The starting design was a 66-residue helical minibinder that lay across strands, loops and helices of its target, the essential recombination function protein.

Target sequence: MSNGIVNIKGKEYKTVALRVAEFRDKFPTYFLTTEIVKIDDDQCIIKAYVGQHQANGENHVFATGHAQEFRKASQINGTSYVENCETSAIGRALACLGIGGTEFASANEVVNAIHQQSNPVKEVVTEAQLTVAKNKLLDASKEGKLKEAFFALTPAVQEELREYANDLKKSA

Starting binder sequence: SPPITAEAVDNAIFFRRNFGANVSAAELRRKVARRGASYLSPDKREFLAAYDDEDLDEILEGVRDQ

The two are predicted to dock like this:
Amino acid sequence: MSNGIVNIKGKEYKTVALRVAEFRDKFPTYFLTTEIVKIDDDQCIIKAYVGQHQANGENHVFATGHAQEFRKASQINGTSYVENCETSAIGRALACLGIGGTEFASANEVVNAIHQQSNPVKEVVTEAQLTVAKNKLLDASKEGKLKEAFFALTPAVQEELREYANDLKKSA
Amino acid sequence: SPPITAEAVDNAIFFRRNFGANVSAAELRRKVARRGASYLSPDKREFLAAYDDEDLDEILEGVRDQ
Repeated sequence: MSNGIVNIKGKEYKTVALRVAEFRDKFPTYFLTTEIVKIDDDQCIIKAYVGQHQANGENHVFATGHAQEFRKASQINGTSYVENCETSAIGRALACLGIGGTEFASANEVVNAIHQQSNPVKEVVTEAQLTVAKNKLLDASKEGKLKEAFFALTPAVQEELREYANDLKKSA
Repeated sequence: SPPITAEAVDNAIFFRRNFGANVSAAELRRKVARRGASYLSPDKREFLAAYDDEDLDEILEGVRDQ
């Protein structure tokens, strides 16, 4: 029996299903829709949109979320990868709207956040940055601080160095 | 570990449902390796990399009923 609330380390977290229910209750005039960006036998990519219909008939999109699921990721994805992908995309769109992932922001906060975060910019990671980061991770690993050093890196550098950090963990 | 986010909890729920209700972090990593990590979306791979086994065990335990 699930009530949609998860407690971990003394904090509450809401499932996507509960977040959707609360979204509908708190923002009854906002839409939440999904679009299949890509689907084939191997994978599905879905984009979710949260926004508001405007008086002139146009739509104003406040937040989006993307998700990707592969059919072979699990036995359940073998039959349900599209449904899982849609749920994940919705969860991400609502998280962007909620600014922190556990509570929904007011409509004013959402509009302000959208103006500040309208399109995430992909960071460019140079070879020099990777070399410096690798050396930092190696040094931190020798001091038992690999975890802290890894999370101090930017998300783009973390993505590039995940295997390297995992290899350092295994060698330790 | 990084702070636990709603996305981390969503990913943990995915793994619990797909790889076992009582799966440990170590068991989860073995099952993912056996199936092939390339079949996971980048966000799920990032999730597994972000948390050590101790934190991941606690997160997976927290979502057991989901």

All structures and binding effects described here were inferred by computation, and none was measured.

Binder residues I4, V9, I59 and V63 covered a hydrophobic patch formed by target V6, I8 and Y13, while binder D55 and E58 paired with target K9. On the binder's first helix, E7 and D10 formed salt bridges to target R92 and R19, respectively. Binder N18, F19, R35 and Y39 gathered around the target loop running from K72 to I76, and binder D43 and K44 paired with target R92 and E69.

The first mutant was I4L/Y39H/E46K/V63F. Binder I4 had rested against target K9 and Y13, Y39 against target K72 and A73, and V63 against target V6, while E46 had no lasting contact. The mutant ranked far worse than the starting design. It could not be placed reliably on the target; reshaping the side chains over the hydrophobic patch may have spoiled the fit, but no single replacement could be blamed.

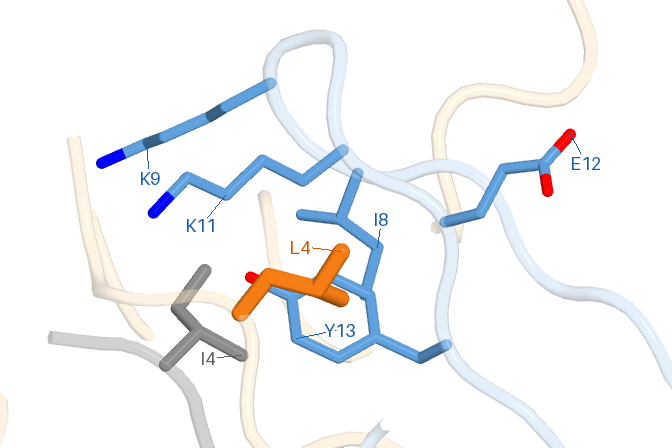
I4L overlaid on the earlier pose near target I8, K9 and Y13, with the old side chain gray, the new one orange and target residues blue. Throughout, dashed lines are the polar contacts of just the one model drawn; only those that persist from model to model count as bonds in the text.

Y39N/Y51W replaced the binder tyrosine lying against target K72 and A73, along with another that had no regular partner. The pair was predicted to be neutral, and the starting design was kept. N39 touched only target K72, suggesting that the aromatic ring contributed little.

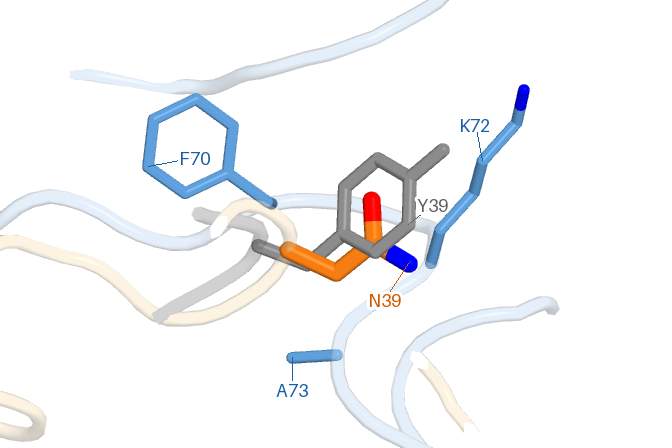
Y39N beside target F70, K72 and A73.

Y39H/E46Y/A50V/E58A changed the same tyrosine, two noncontacting positions, and binder E58, a salt-bridge partner of target K9. The ranking stayed about level, and the mutant was set aside. In a shifted pose, H39 met target K72 and A58 only grazed target I8 and K9. The lost salt bridge therefore seemed dispensable in this setting.

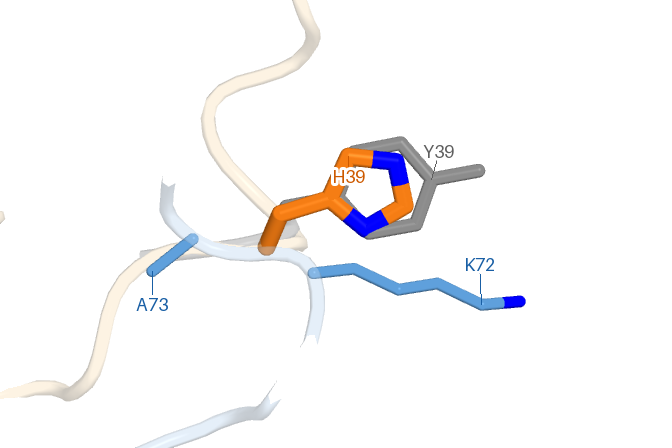
Y39H near target K72 and A73, with the old binder overlaid on the new pose.

In R17F/N18H, binder R17 had only brushed target I76, whereas N18 had packed against target S74 and I76 and hydrogen-bonded to the serine. This mutant was predicted to be strongly deleterious. No dependable pose emerged. A histidine ring may not reproduce the hydrogen-bonding geometry of the small amide, although the added phenylalanine could also have been responsible.

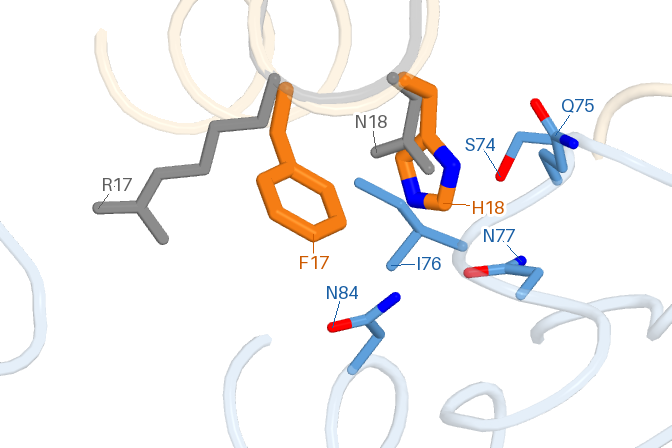
R17F and N18H overlaid on the earlier pose near target S74, Q75 and I76.

E7D/A49Y shortened the binder acid paired with target R92 and enlarged an alanine outside the contact surface. It ranked alongside the starting design and was not retained. D7 preserved the salt bridge and leaned on the arginine, while Y49 found no steady partner. Either length of acid apparently sufficed.

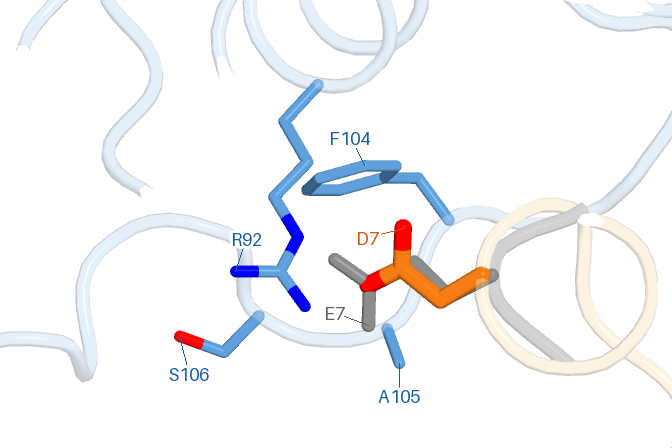
E7D near target R92 and F104, with the old binder overlaid on the new pose.

K44F exchanged the binder lysine paired with target E69 for an aromatic residue. On its own, it ranked far worse. The model gave no trustworthy placement, plausibly because phenylalanine removed the complementary charge and brought a rigid, nonpolar ring up to a carboxylate.

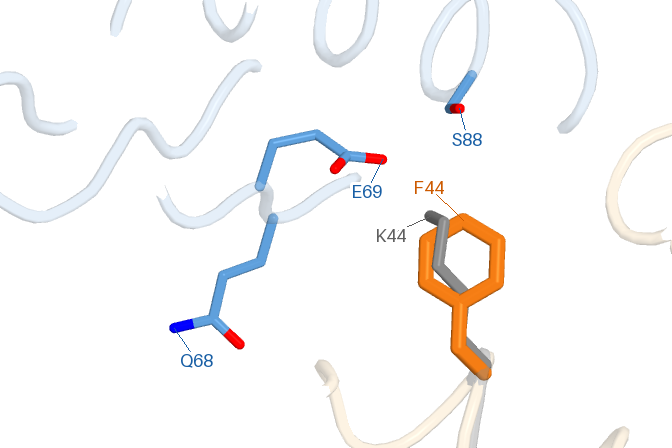
K44F overlaid on the earlier pose near target Q68, E69 and S88.

V9Y enlarged the binder valine nestled against target V6 and Y13. The predicted effect was severely deleterious. The binder's position became uncertain, and a likely explanation was that a space suited to a compact hydrophobic side chain could not accommodate tyrosine.

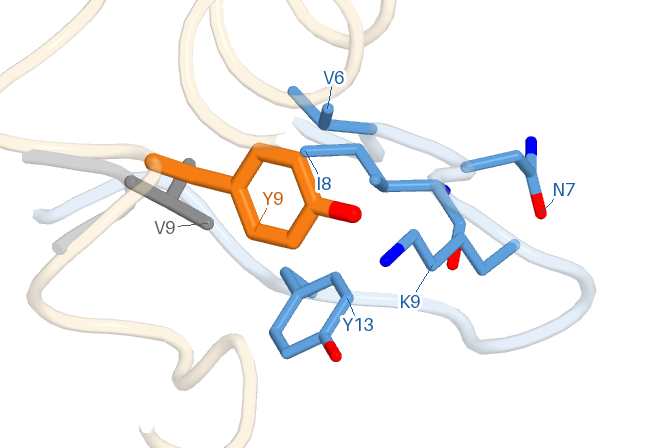
V9Y overlaid on the earlier pose near target V6, I8 and Y13.

K31Q/Y39R/D43K/D55T redistributed the binder's charges. K31 had made no consistent contact, Y39 had lain on target K72 and A73, and D43 and D55 had paired with target R92 and K9. The mutant ranked better and became the best design so far. Q31 hydrogen-bonded to target Q75, R39 rested on target K72, K43 touched target R92 without a salt bridge, and T55 scarcely reached target K9. Elsewhere, binder F14, R35 and L40 gained packing against target N84, Q75 and A73, respectively, though some neighbouring contacts lapsed. A closer fit around the target loop may have outweighed the lost salt bridges, but the credit could not be divided.

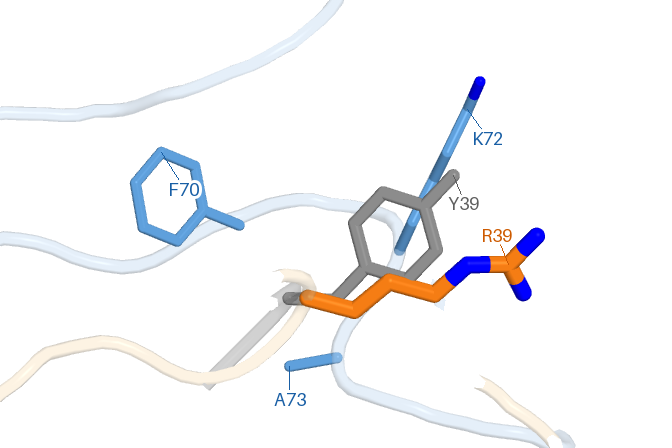
Y39R beside target F70, K72 and A73.

On this background, R35S/S38V/E58D altered binder R35, which had hydrogen-bonded to the backbone of target K72 and S74, the unengaged S38, and E58, still paired with target K9. The combination was predicted to be beneficial and was carried forward. S35 lost contact, but V38 settled against target A73 and Q75, and D58 kept the salt bridge. Binder R39 now paired with target D42, lay against target F70 and made a backbone hydrogen bond to target K72. The binder loop appeared to have found a more complementary arrangement.

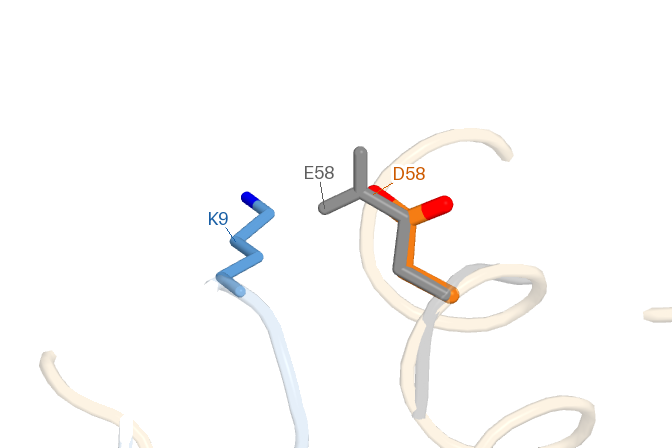
E58D beside target K9.

F19Y/T55E/I59Y involved binder F19, then resting on target Q75, T55, at the fringe of target K9, and I59, which covered target I8. It ranked well below the best design so far, a large loss. Without a reliable pose the cause remained open, although tyrosine at binder position 59 could have crowded the hydrophobic patch.

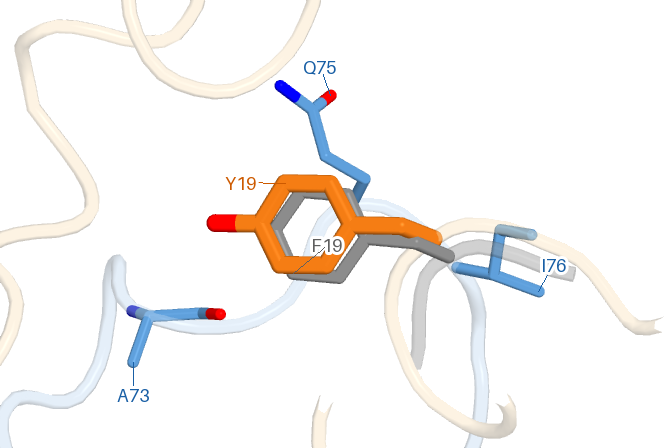
F19Y overlaid on the earlier pose near target A73, Q75 and I76.

E7D/L40F/I59L changed binder residues that had contacted target R92, A73 and I8, respectively. The prediction was strongly deleterious, with no well-defined complex. Because E7D had been tolerated earlier, suspicion fell on the extra bulk of F40 or the altered branching of L59.

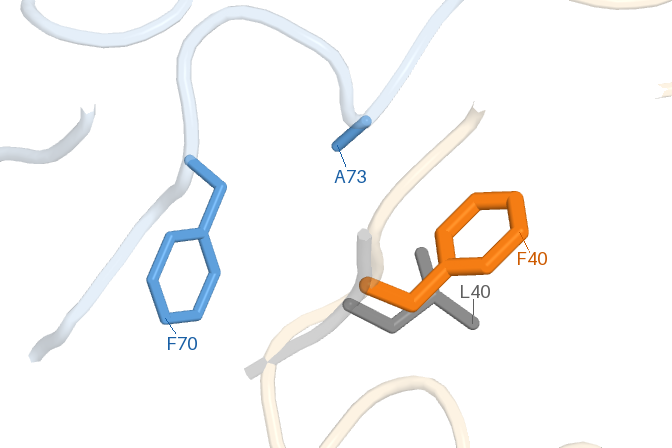
L40F beside target F70 and A73.

In F14V/D58N, binder F14 had spanned target A73 and N84, and D58 had paired with target K9. This mutant ranked worse and was dropped. V14 reached only target N84, N58 touched target K9 without a salt bridge, and binder V38 slipped off target Q75. Reduced packing, the missing charge, or both could have accounted for the decline.

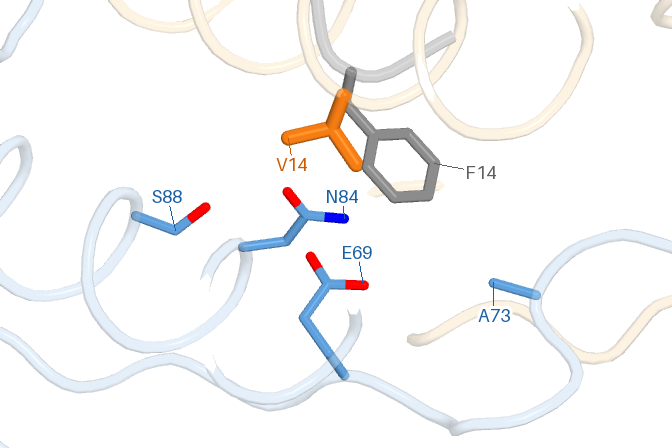
F14V among target E69, A73, N84 and S88.

A21P/A37V replaced two alanines in binder loops: A21 had no persistent contact, and A37 had skimmed target K72 and Q75. The mutant ranked better, and both replacements were kept. The contacts were essentially unchanged and did not explain the gain, though proline and valine might have stiffened the loops.

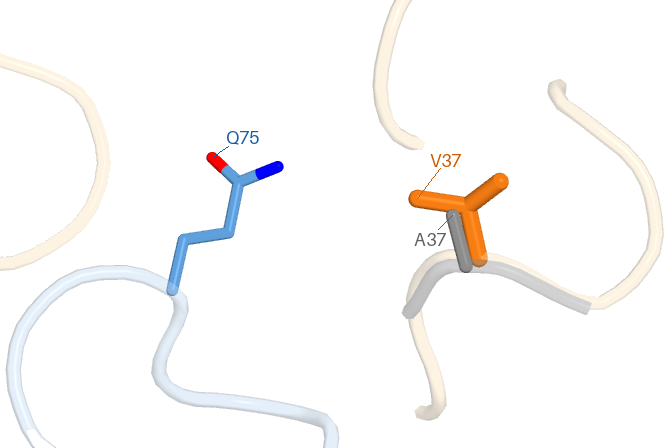
A37V beside target Q75.

D10E/N22D lengthened the binder acid paired with target R19 and placed a charge at a noncontacting loop position. Predicted to be beneficial, it became the best design so far. E10 left the arginine to lie against target V16 and hydrogen-bond to its backbone, while D22 remained unengaged. Binder N18 and S41 gained hydrogen bonds to target S80 and E69, respectively. The longer reach of glutamate may have helped seat the helix, although its effect was not isolated.

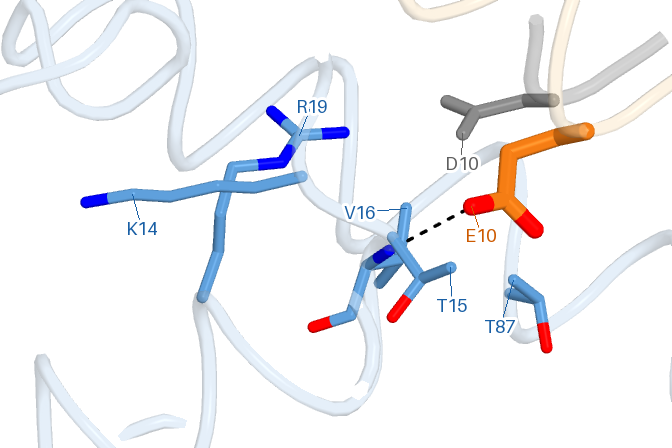
D10E near target V16, R19 and T87.

A6F put an aromatic ring on the binder's first helix, where alanine had made only glancing contact with target R19. This single replacement ranked better and was retained. F6 lodged against target V16, G91 and R92, and binder E10 additionally reached target T87. The ring probably filled space above the glycine, flanked by the valine and the aliphatic part of the arginine.

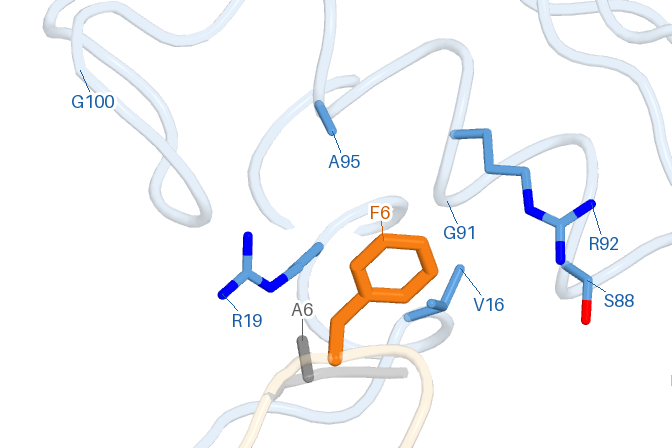
A6F among target V16, R19, G91 and R92.

F6E/E10Q/N18Q/K44F replaced that ring together with binder E10, which lay on target V16 and T87, N18, which hydrogen-bonded along target S74 to I76 and to target S80, and K44, which engaged target E69 and N84. The mutant ranked far worse. No credible pose remained. K44F had been highly deleterious alone and may have sufficed here, so the other replacements could not be judged individually.

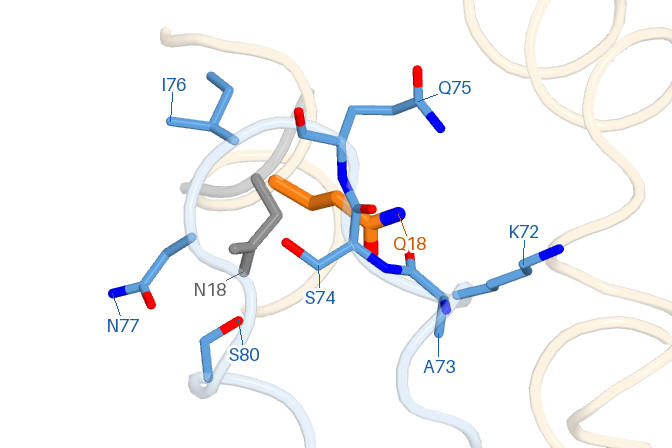
N18Q overlaid on the earlier pose near target S74, Q75, I76 and S80.

The best design overall carried A6F/D10E/A21P/N22D/K31Q/R35S/A37V/S38V/Y39R/D43K/D55T/E58D. It ranked far better than the starting design, and its interface was predicted with confidence.

Final binder sequence: SPPITFEAVENAIFFRRNFGPDVSAAELRRQVARSGVVRLSPKKREFLAAYDDETLDDILEGVRDQ

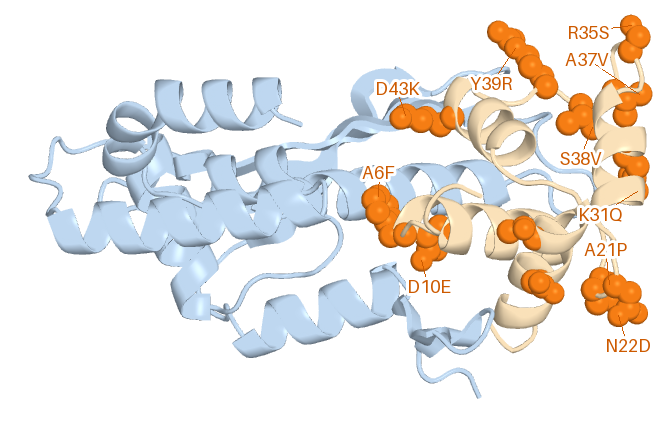
The final complex, with the target pale blue, the binder pale orange and side chains that differ from the start as orange spheres.

Taken together, the predictions favored hydrophobic side chains sized to their sites. An aromatic ring at binder position 6 suited the surface formed by target V16, G91 and R92, the only gain traced to a single replacement. Over target V6, I8 and Y13, the best design kept the aliphatic binder residues I4, V9, I59 and V63. Around the target loop, it used binder F14, F19, V38 and L40 for packing, N18 for hydrogen bonding, and R39 for backbone pairing and a salt bridge to target D42. The favored polar contacts also included binder K44 opposite target E69, an acid at binder position 7 opposite target R92, and binder E10 reaching the backbone of target V16.

The predictions argued most clearly against tyrosine at binder position 9 and phenylalanine at position 44. Replacing binder I4, F14, N18, F19, L40, I59 or V63 also accompanied poorer rankings, though only in combined mutants. By contrast, the original salt bridges from binder positions 43, 55 and 58 were absent from the final model, suggesting that close packing and well-placed hydrogen bonds mattered more on this target than preserving every charge pair.